Side-chain swaps in a nanobody against 6-carboxy-5,6,7,8-tetrahydropterin synthase

The mostly helical site on 6-carboxy-5,6,7,8-tetrahydropterin synthase posed a problem of mixed chemistry. Aromatic and aliphatic side chains lay among aspartates and arginines, so a binder had to cover nonpolar surface without cutting charged groups off from water or a partner. Every structure and binding outcome here came from prediction, and nothing was measured.

Target sequence: MFRITKEFHFSASHQLTHLPPDHQCARLHGHNYVVVVELAAKELNSDGFVRDYHELKPLKDYIDGTFDHRHLNDVLDGYSTAENMAKHFYDWCHARWPEVAAVKVSETPKTWAEYRP

Starting nanobody sequence: QVQLQESGGGLVQAGSSLRLACAATGSSFSIIFMGWYRQAPGKQRGMVAIIFKNGNIHYADSVKGRFTISRDNAKNTVYLQMNSLKPEDTATYYCHADVRRRVGGRNRLSDYWGQGTQVTVSS

Predicted structure:
Amino acid sequence: MFRITKEFHFSASHQLTHLPPDHQCARLHGHNYVVVVELAAKELNSDGFVRDYHELKPLKDYIDGTFDHRHLNDVLDGYSTAENMAKHFYDWCHARWPEVAAVKVSETPKTWAEYRP
Amino acid sequence: QVQLQESGGGLVQAGSSLRLACAATGSSFSIIFMGWYRQAPGKQRGMVAIIFKNGNIHYADSVKGRFTISRDNAKNTVYLQMNSLKPEDTATYYCHADVRRRVGGRNRLSDYWGQGTQVTVSS
């Protein structure tokens, strides 16, 4: 099984309004998010790739136009947790590239949430 | 609801041109990007061309230089001009749109697919 990954970055604010008001995440705050997309295949294509990394450029344009420098409460339906964002980006990516196996999202350098069906 | 209406497919000979059109209609939505995907029998659906709201365009390598995507923002319509058609371009072509919709006072990211239009290129 061959696997490749690519990182994408954006900055956004959010507020987890379903939490108690005195919880720090219930206040407006922001993160520098990292989105890592994993693609996997048993066989390589005729050029020797799982998929050419340049074919993932549509995801960069999607992130830059929809998420970057935005307030996620105005972008996403539902709670803007790293877990929900990982699934959102997985669904978006897998619909476009069937080799997509997982997406993980980071809000801090040491914490990651992954969606792998 | 957003509806996508495709037109312009057909049967043509190799070397010919076709122009596909797709109009997005509905209420309370804005386009993030639109474009075209295609699927030949026994193949996976693949991207052909997409155009983002900011004007950024992506083409599949197999159609670069032959196909041109354009749009009319006032009509929420995208066009695919397909020149120098080859038998390997034979497929069902699907319009696709990623949109932001206002539902119950909330924004929702949604995508929609057309029913598909057949393009057949004979040698």

Residues were numbered sequentially along each chain, not by an antibody scheme. At the start, the binder's CDR2 loop lay against target Lys57, Pro58, Asp61 and Tyr62, while CDR1 and the framework met target Trp92, Arg96 and Pro98. CDR3 reached target residues from Thr66 to Asp77, as well as Trp92 and Arg96.

1. The swap K53S, in CDR2, was predicted to strengthen binding. Neither the long, cationic lysine nor the small, neutral serine kept a lasting contact with the target, so the contacts did not explain the gain. This became the best design so far, and Ser53 was carried forward.

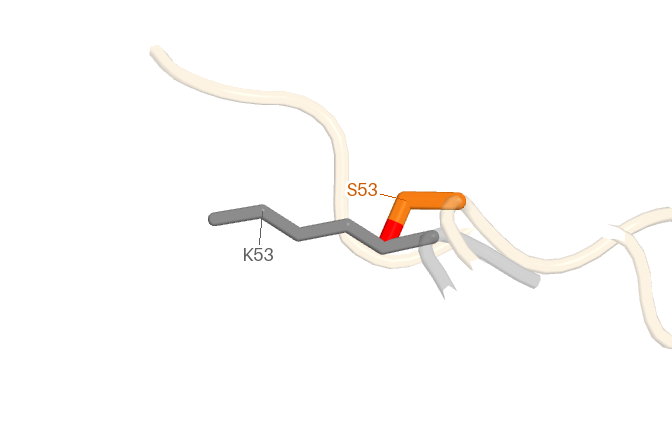
K53S is shown with the old side chain in gray and the new in orange; target residues, blue in close-ups, are too distant to appear here. Throughout, dashed lines are the polar contacts of just the one model drawn; the description keeps to bonds found in a majority of the models.

2. Combining F33W in CDR1, F52Y in CDR2, and R108H and L109A in CDR3 made binding much less likely, by the model. The binder's two phenylalanines had shared target Tyr62, Arg108 had formed a salt bridge with target Asp77, and Leu109 had rested on target Thr66, Phe67, Val75 and His88. The variant could not be placed reliably and was dropped. Larger rings, lost charge or a shortened nonpolar side chain could each have been responsible.

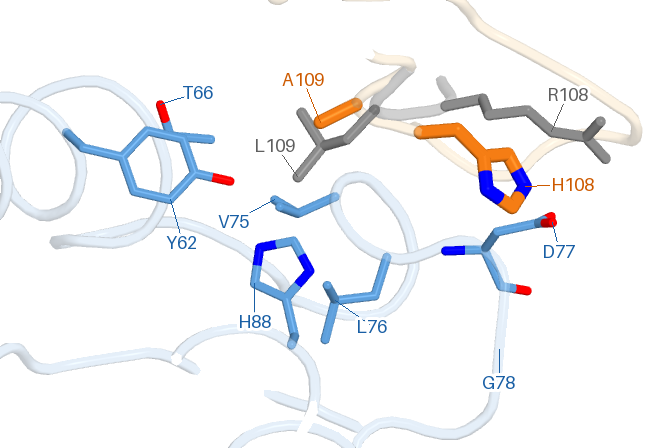
L109A and R108H are overlaid on the earlier pose, with target Thr66, Val75, Asp77 and His88.

3. D98A, in CDR3, was computed to be unfavorable and was not kept. Binder Asp98 had hydrogen-bonded to target Trp92, whereas alanine made no persistent contact, and binder Ile50 also lost its packing against target Pro58. A carboxylate can accept a hydrogen bond from the indole NH and a methyl group cannot, which may account for the decline.

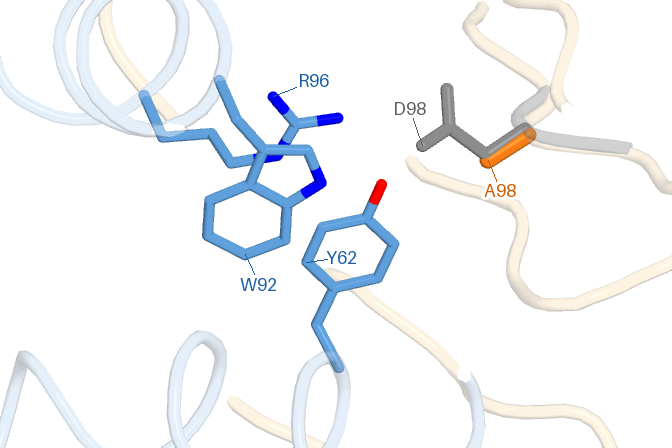
D98A is shown with target Tyr62, Trp92 and Arg96.

4. With R106Y in CDR3, predicted binding weakened. Binder Arg106 had only grazed target Asp77, and tyrosine found no stable partner, although neighboring Asn107 gained contact with target Asp74. Removing a positive charge near these aspartates may have cost more than the new packing returned. Arg106 was retained.

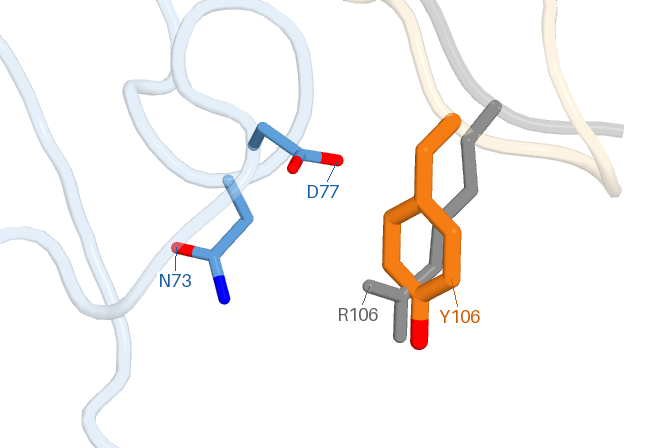
R106Y is shown with target Asn73 and Asp77.

5. The CDR3 pair N107R and L109G was computed to be strongly unfavorable. Binder Asn107 had only skimmed target Asp74 and Val75, while Leu109 had covered the patch around target Phe67 and Val75. No dependable complex emerged, and both swaps were discarded. Glycine would strip away that nonpolar cover and loosen the loop, but its effect could not be separated from that of the arginine.

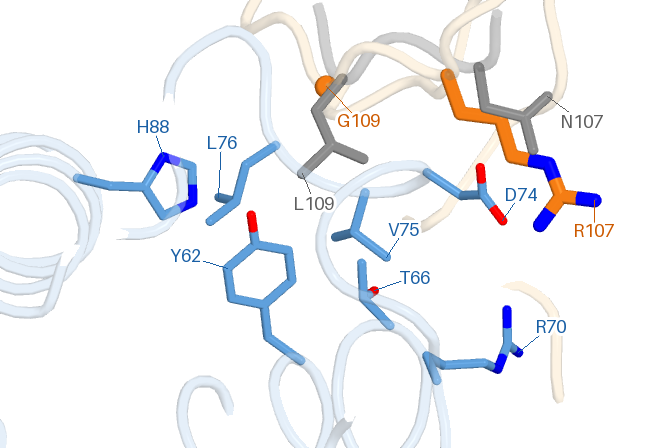
N107R and L109G appear with target Thr66, Arg70, Asp74, Val75 and His88.

6. A design with H96W and D98Q, at the base of CDR3, was far less likely to bind, by the model. Binder His96 had lightly touched target Arg96, and Asp98 had bonded to target Trp92. The variant's position was uncertain, and it was set aside. The bulky indole may have crowded the interface, or the longer, neutral glutamine may have replaced the carboxylate poorly.

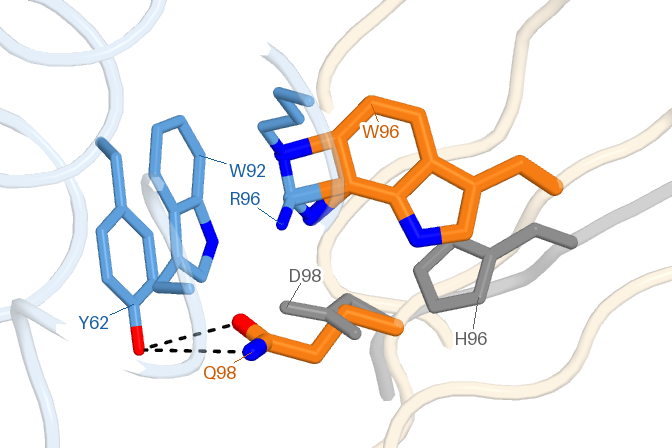
D98Q and H96W appear with target Tyr62, Trp92 and Arg96.

7. Together, S53N, I57A and H58Y in CDR2 and R100F in CDR3 were predicted to strengthen binding. Binder positions 53 and 57 had no lasting contact before or after. Tyr58 kept histidine's packing on target Lys57 and Pro58 and its hydrogen bond to target Asp61, and now also lay against that aspartate. Binder Arg100 had brushed target Gly65 and Thr66, whereas Phe100 settled on target Thr66, Arg70 and Val75, plausibly trading repulsion between arginines for nonpolar contact. Elsewhere, binder Ile32, Arg106 and Arg108 gained contacts with target Thr66, Asp74 and the Asn73 backbone, respectively. Framework packing on target Arg96 and Pro98 was lost, as was the hydrogen bond to target Trp92. No swap could be credited alone, and all four passed into the best design so far.

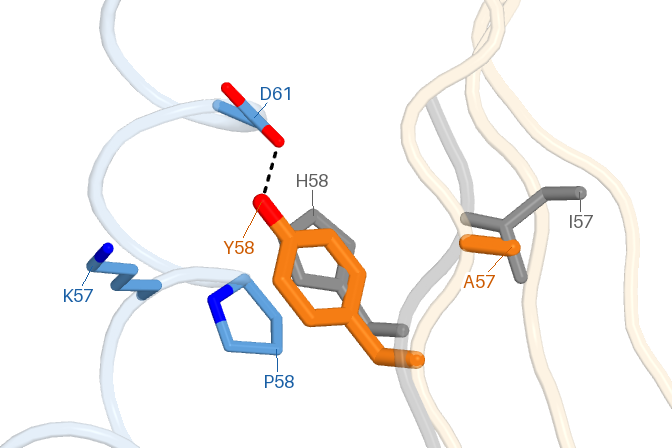
H58Y and I57A are shown with target Lys57, Pro58 and Asp61.

8. R108A, in CDR3, sharply weakened predicted binding and was rejected. Binder Arg108 had hydrogen-bonded to the backbone of target Asn73, Asp74 and Leu76, lain against Leu76 and Asp77, and paired with the charge of Asp77. With alanine, the model found no reliable arrangement. This single swap suggested that the end of this target helix needed a long, cationic hydrogen-bond donor.

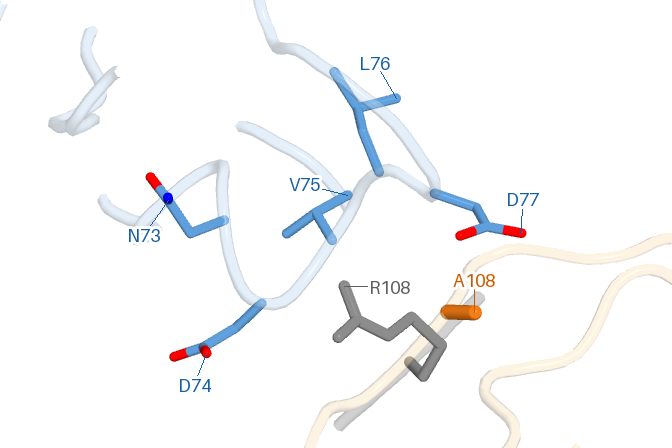
R108A is shown beside target residues Asn73 through Asp77.

9. The model rated D98H, in CDR3, as highly unfavorable. In the best design so far, Asp98 made only marginal contact with target Tyr62 and Trp92. Histidine packed against Tyr62, but the contacts that binder Ile32, Arg106 and Arg108 had gained in design 7 disappeared. The ring may have shifted CDR3, so that a local gain disturbed contacts farther away. Asp98 stayed.

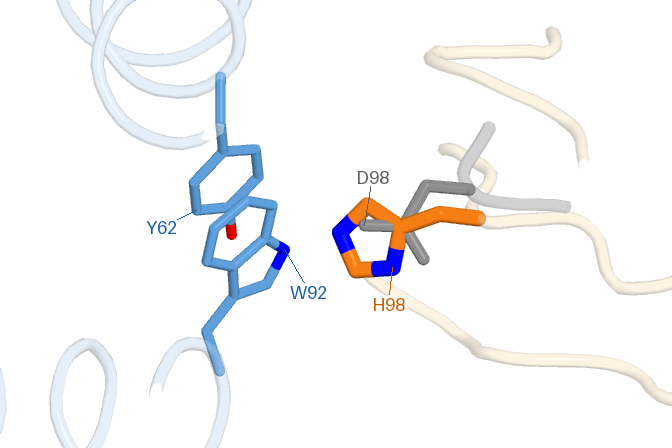
D98H is shown with target Tyr62 and Trp92.

10. I32T in CDR1, Y58N in CDR2, and R106Q and L109E in CDR3 gave a design much less likely to bind, by the model. Binder Ile32 had met target Thr66, Tyr58 had covered the surface around target Pro58, and Arg106 had formed a salt bridge with target Asp74. Binder Leu109 had sat on target Thr66, Phe67 and Val75, where burying a glutamate would probably be costly, though any of the swaps could have contributed. The design had no trustworthy placement and was dropped.

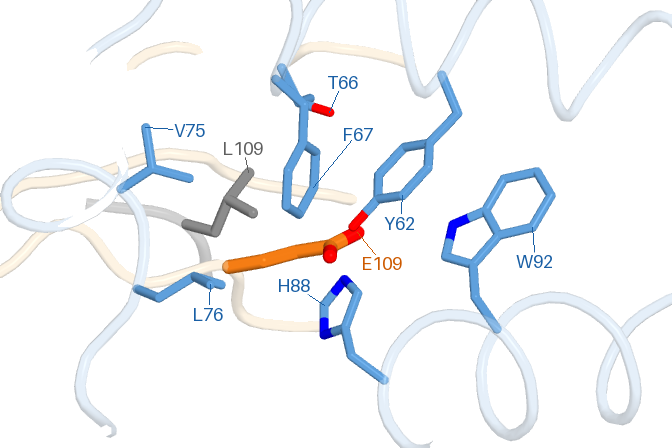
L109E is overlaid on the earlier pose, with target Thr66, Phe67, Val75 and His88.

11. Pairing Y58H in CDR2 with D98E in CDR3 was predicted to weaken binding greatly. Binder Tyr58 had engaged target Lys57, Pro58 and Asp61, and Asp98 had sat at the edge of target Tyr62 and Trp92. The new complex was too uncertain to interpret. Histidine had served at position 58 earlier, which cast some suspicion on the longer glutamate, but neither swap was isolated. Neither was kept.

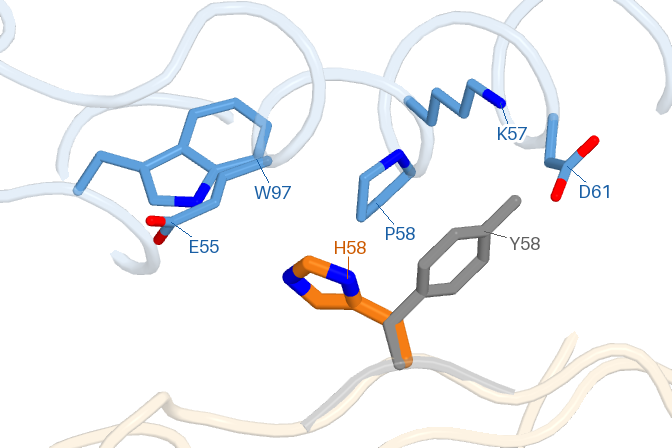
Y58H is overlaid on the earlier pose, with target Glu55, Lys57, Pro58 and Asp61.

12. On its own, F100N in CDR3 was computed to be very unfavorable. Binder Phe100 had spanned target Thr66, Arg70 and Val75, and the asparagine variant adopted no well-defined binding mode. A small polar amide probably could not replace the ring against the methyl groups of threonine and valine and the hydrocarbon stem of arginine. Phe100 remained.

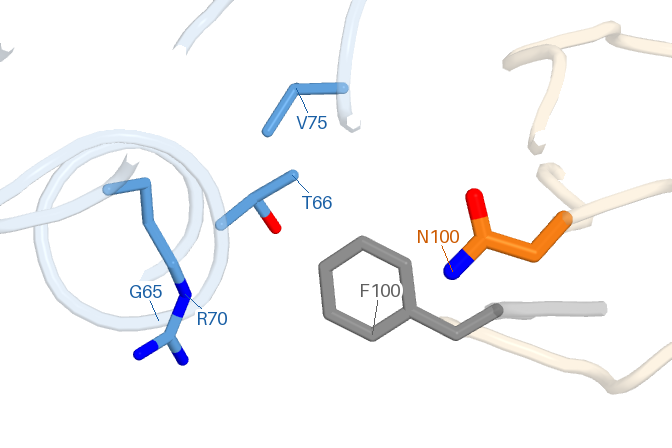
F100N appears with target Gly65, Thr66, Arg70 and Val75.

13. After Y58M in CDR2, the nanobody was far less likely to bind, by the model. Binder Tyr58 had offered a flat face to target Lys57 and Pro58 and a hydrogen bond to target Asp61. Flexible methionine has neither a ring nor a side-chain donor, and it yielded no credible complex. Hydrophobicity alone appeared insufficient here, and tyrosine was retained.

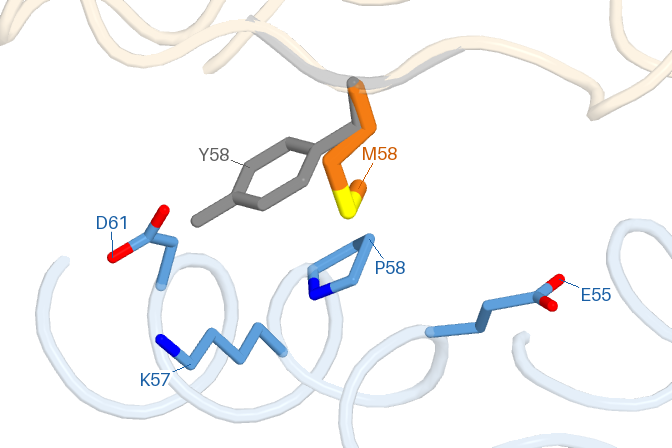
Y58M is overlaid on the earlier pose, with target Glu55, Lys57, Pro58 and Asp61.

14. Y58K in CDR2, with F100Y, R106L and R108L in CDR3, caused a steep fall in predicted binding. The swaps removed the ring beside target Pro58, added a hydroxyl near target Val75, and eliminated the salt bridges to target Asp74 and Asp77. Leucine also could not reproduce the hydrogen bonds of the binder's Arg108 side chain. With no reliable structure, the loss could not be apportioned, and the design was discarded.

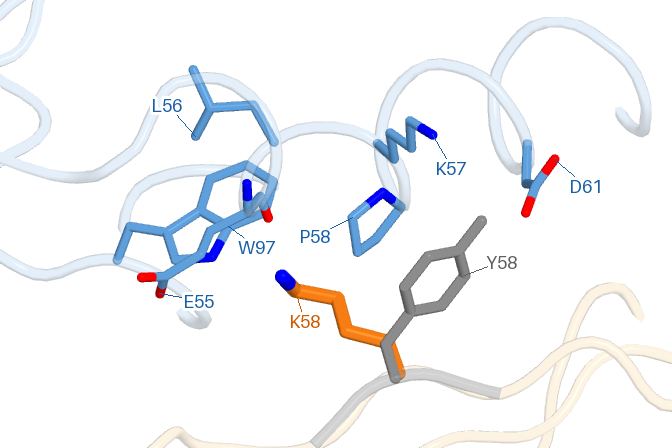
Y58K is overlaid on the earlier pose, with target Glu55, Lys57, Pro58, Asp61 and Trp97.

15. I50S and F52Y in CDR2, plus R106K and N107Y in CDR3, were computed to be strongly unfavorable. Binder Ile50 and Phe52 had shared target Pro58, with Phe52 extending to target Asp61 and Tyr62. Binder Arg106 had paired with target Asp74, while Asn107 was peripheral. Added polarity in CDR2 was one possible cause, but the variant's placement was too doubtful to tell. Design 7 remained the best design so far.

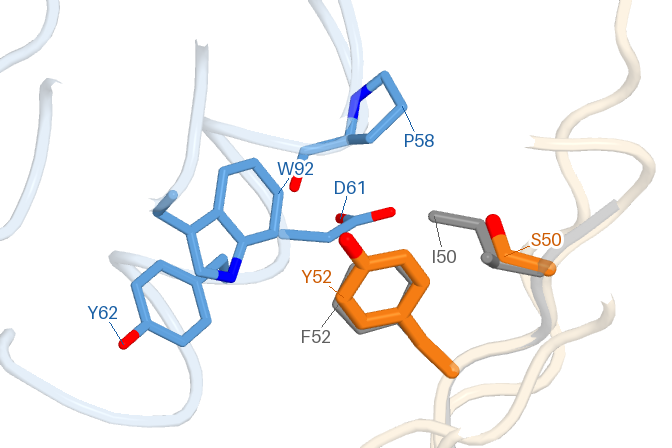
F52Y and I50S are overlaid on the earlier pose, with target Pro58, Asp61, Tyr62 and Trp92.

16. F33D in CDR1 and R108K in CDR3 were predicted to strengthen binding greatly. Binder Phe33 had packed against target Tyr62, Trp92 and Arg96, whereas Asp33 only grazed Tyr62 and Arg96. Lys108 preserved the hydrogen bonds to the backbone of target Asn73, Asp74 and Leu76 and leaned on Asp74, giving up the Asp77 salt bridge. In the framework, Tyr37 and Gln44 regained target Arg96 and Pro98, and Met47 formed a main-chain hydrogen bond with Arg96, although CDR2 Asn56 stopped packing on target Asp61. A smaller, acidic residue may have let the framework approach Arg96, but the two swaps were not tested separately. Both were kept.

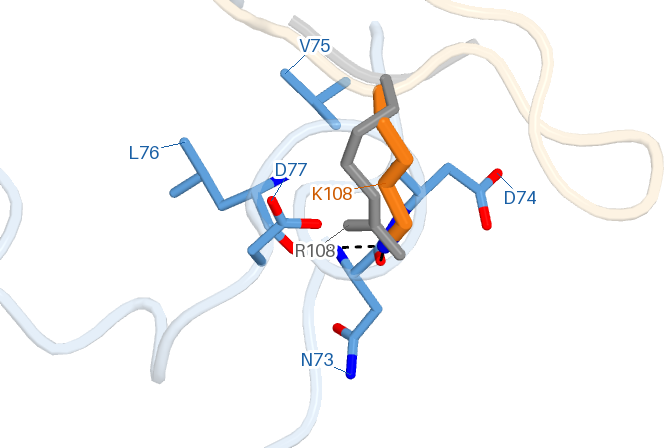
R108K is shown beside target residues Asn73 through Asp77.

Design 16 was the best overall and was far more likely to bind than the starting nanobody, by the model. Its interface was predicted with confidence, and it differed from the start by F33D, K53N, I57A, H58Y, R100F and R108K.

Final sequence: QVQLQESGGGLVQAGSSLRLACAATGSSFSIIDMGWYRQAPGKQRGMVAIIFNNGNAYYADSVKGRFTISRDNAKNTVYLQMNSLKPEDTATYYCHADVFRRVGGRNKLSDYWGQGTQVTVSS

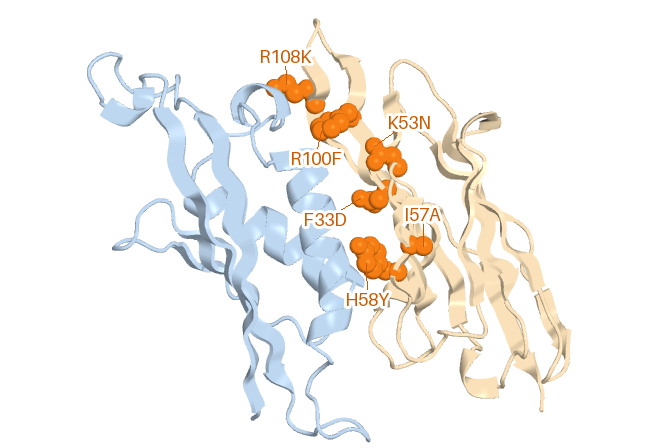
The final complex is shown with the target in pale blue, the binder in pale orange, and side chains that differ from the start as orange spheres.

In CDR3, the predictions favored a long, cationic donor at binder position 108, directed at the backbone of target Asn73, Asp74 and Leu76; the salt bridge to Asp77 appeared dispensable. They also favored nonpolar cover from binder Phe100 and Leu109 over target Thr66, Phe67, Arg70 and Val75. In CDR2, they preferred a hydrogen-bonding aromatic, Tyr58, alongside nonpolar Ile50 and Phe52 around target Pro58 and Asp61. Near target Trp92 and Arg96, the preferred arrangement was a short carboxylate at binder position 98, bonded to both in the final model, with framework Tyr37, Gln44 and Met47 against target Arg96 and Pro98. An aromatic at binder position 33 was not required.

The predictions argued against truncating binder position 108, replacing the rings at 58 or 100 with nonaromatic side chains, exchanging Asp98, or trading Arg106 for tyrosine beside the target's aspartates. Small or charged residues at 109 and added polarity at 50 and 52 were also disfavored, although that evidence came only from combined swaps.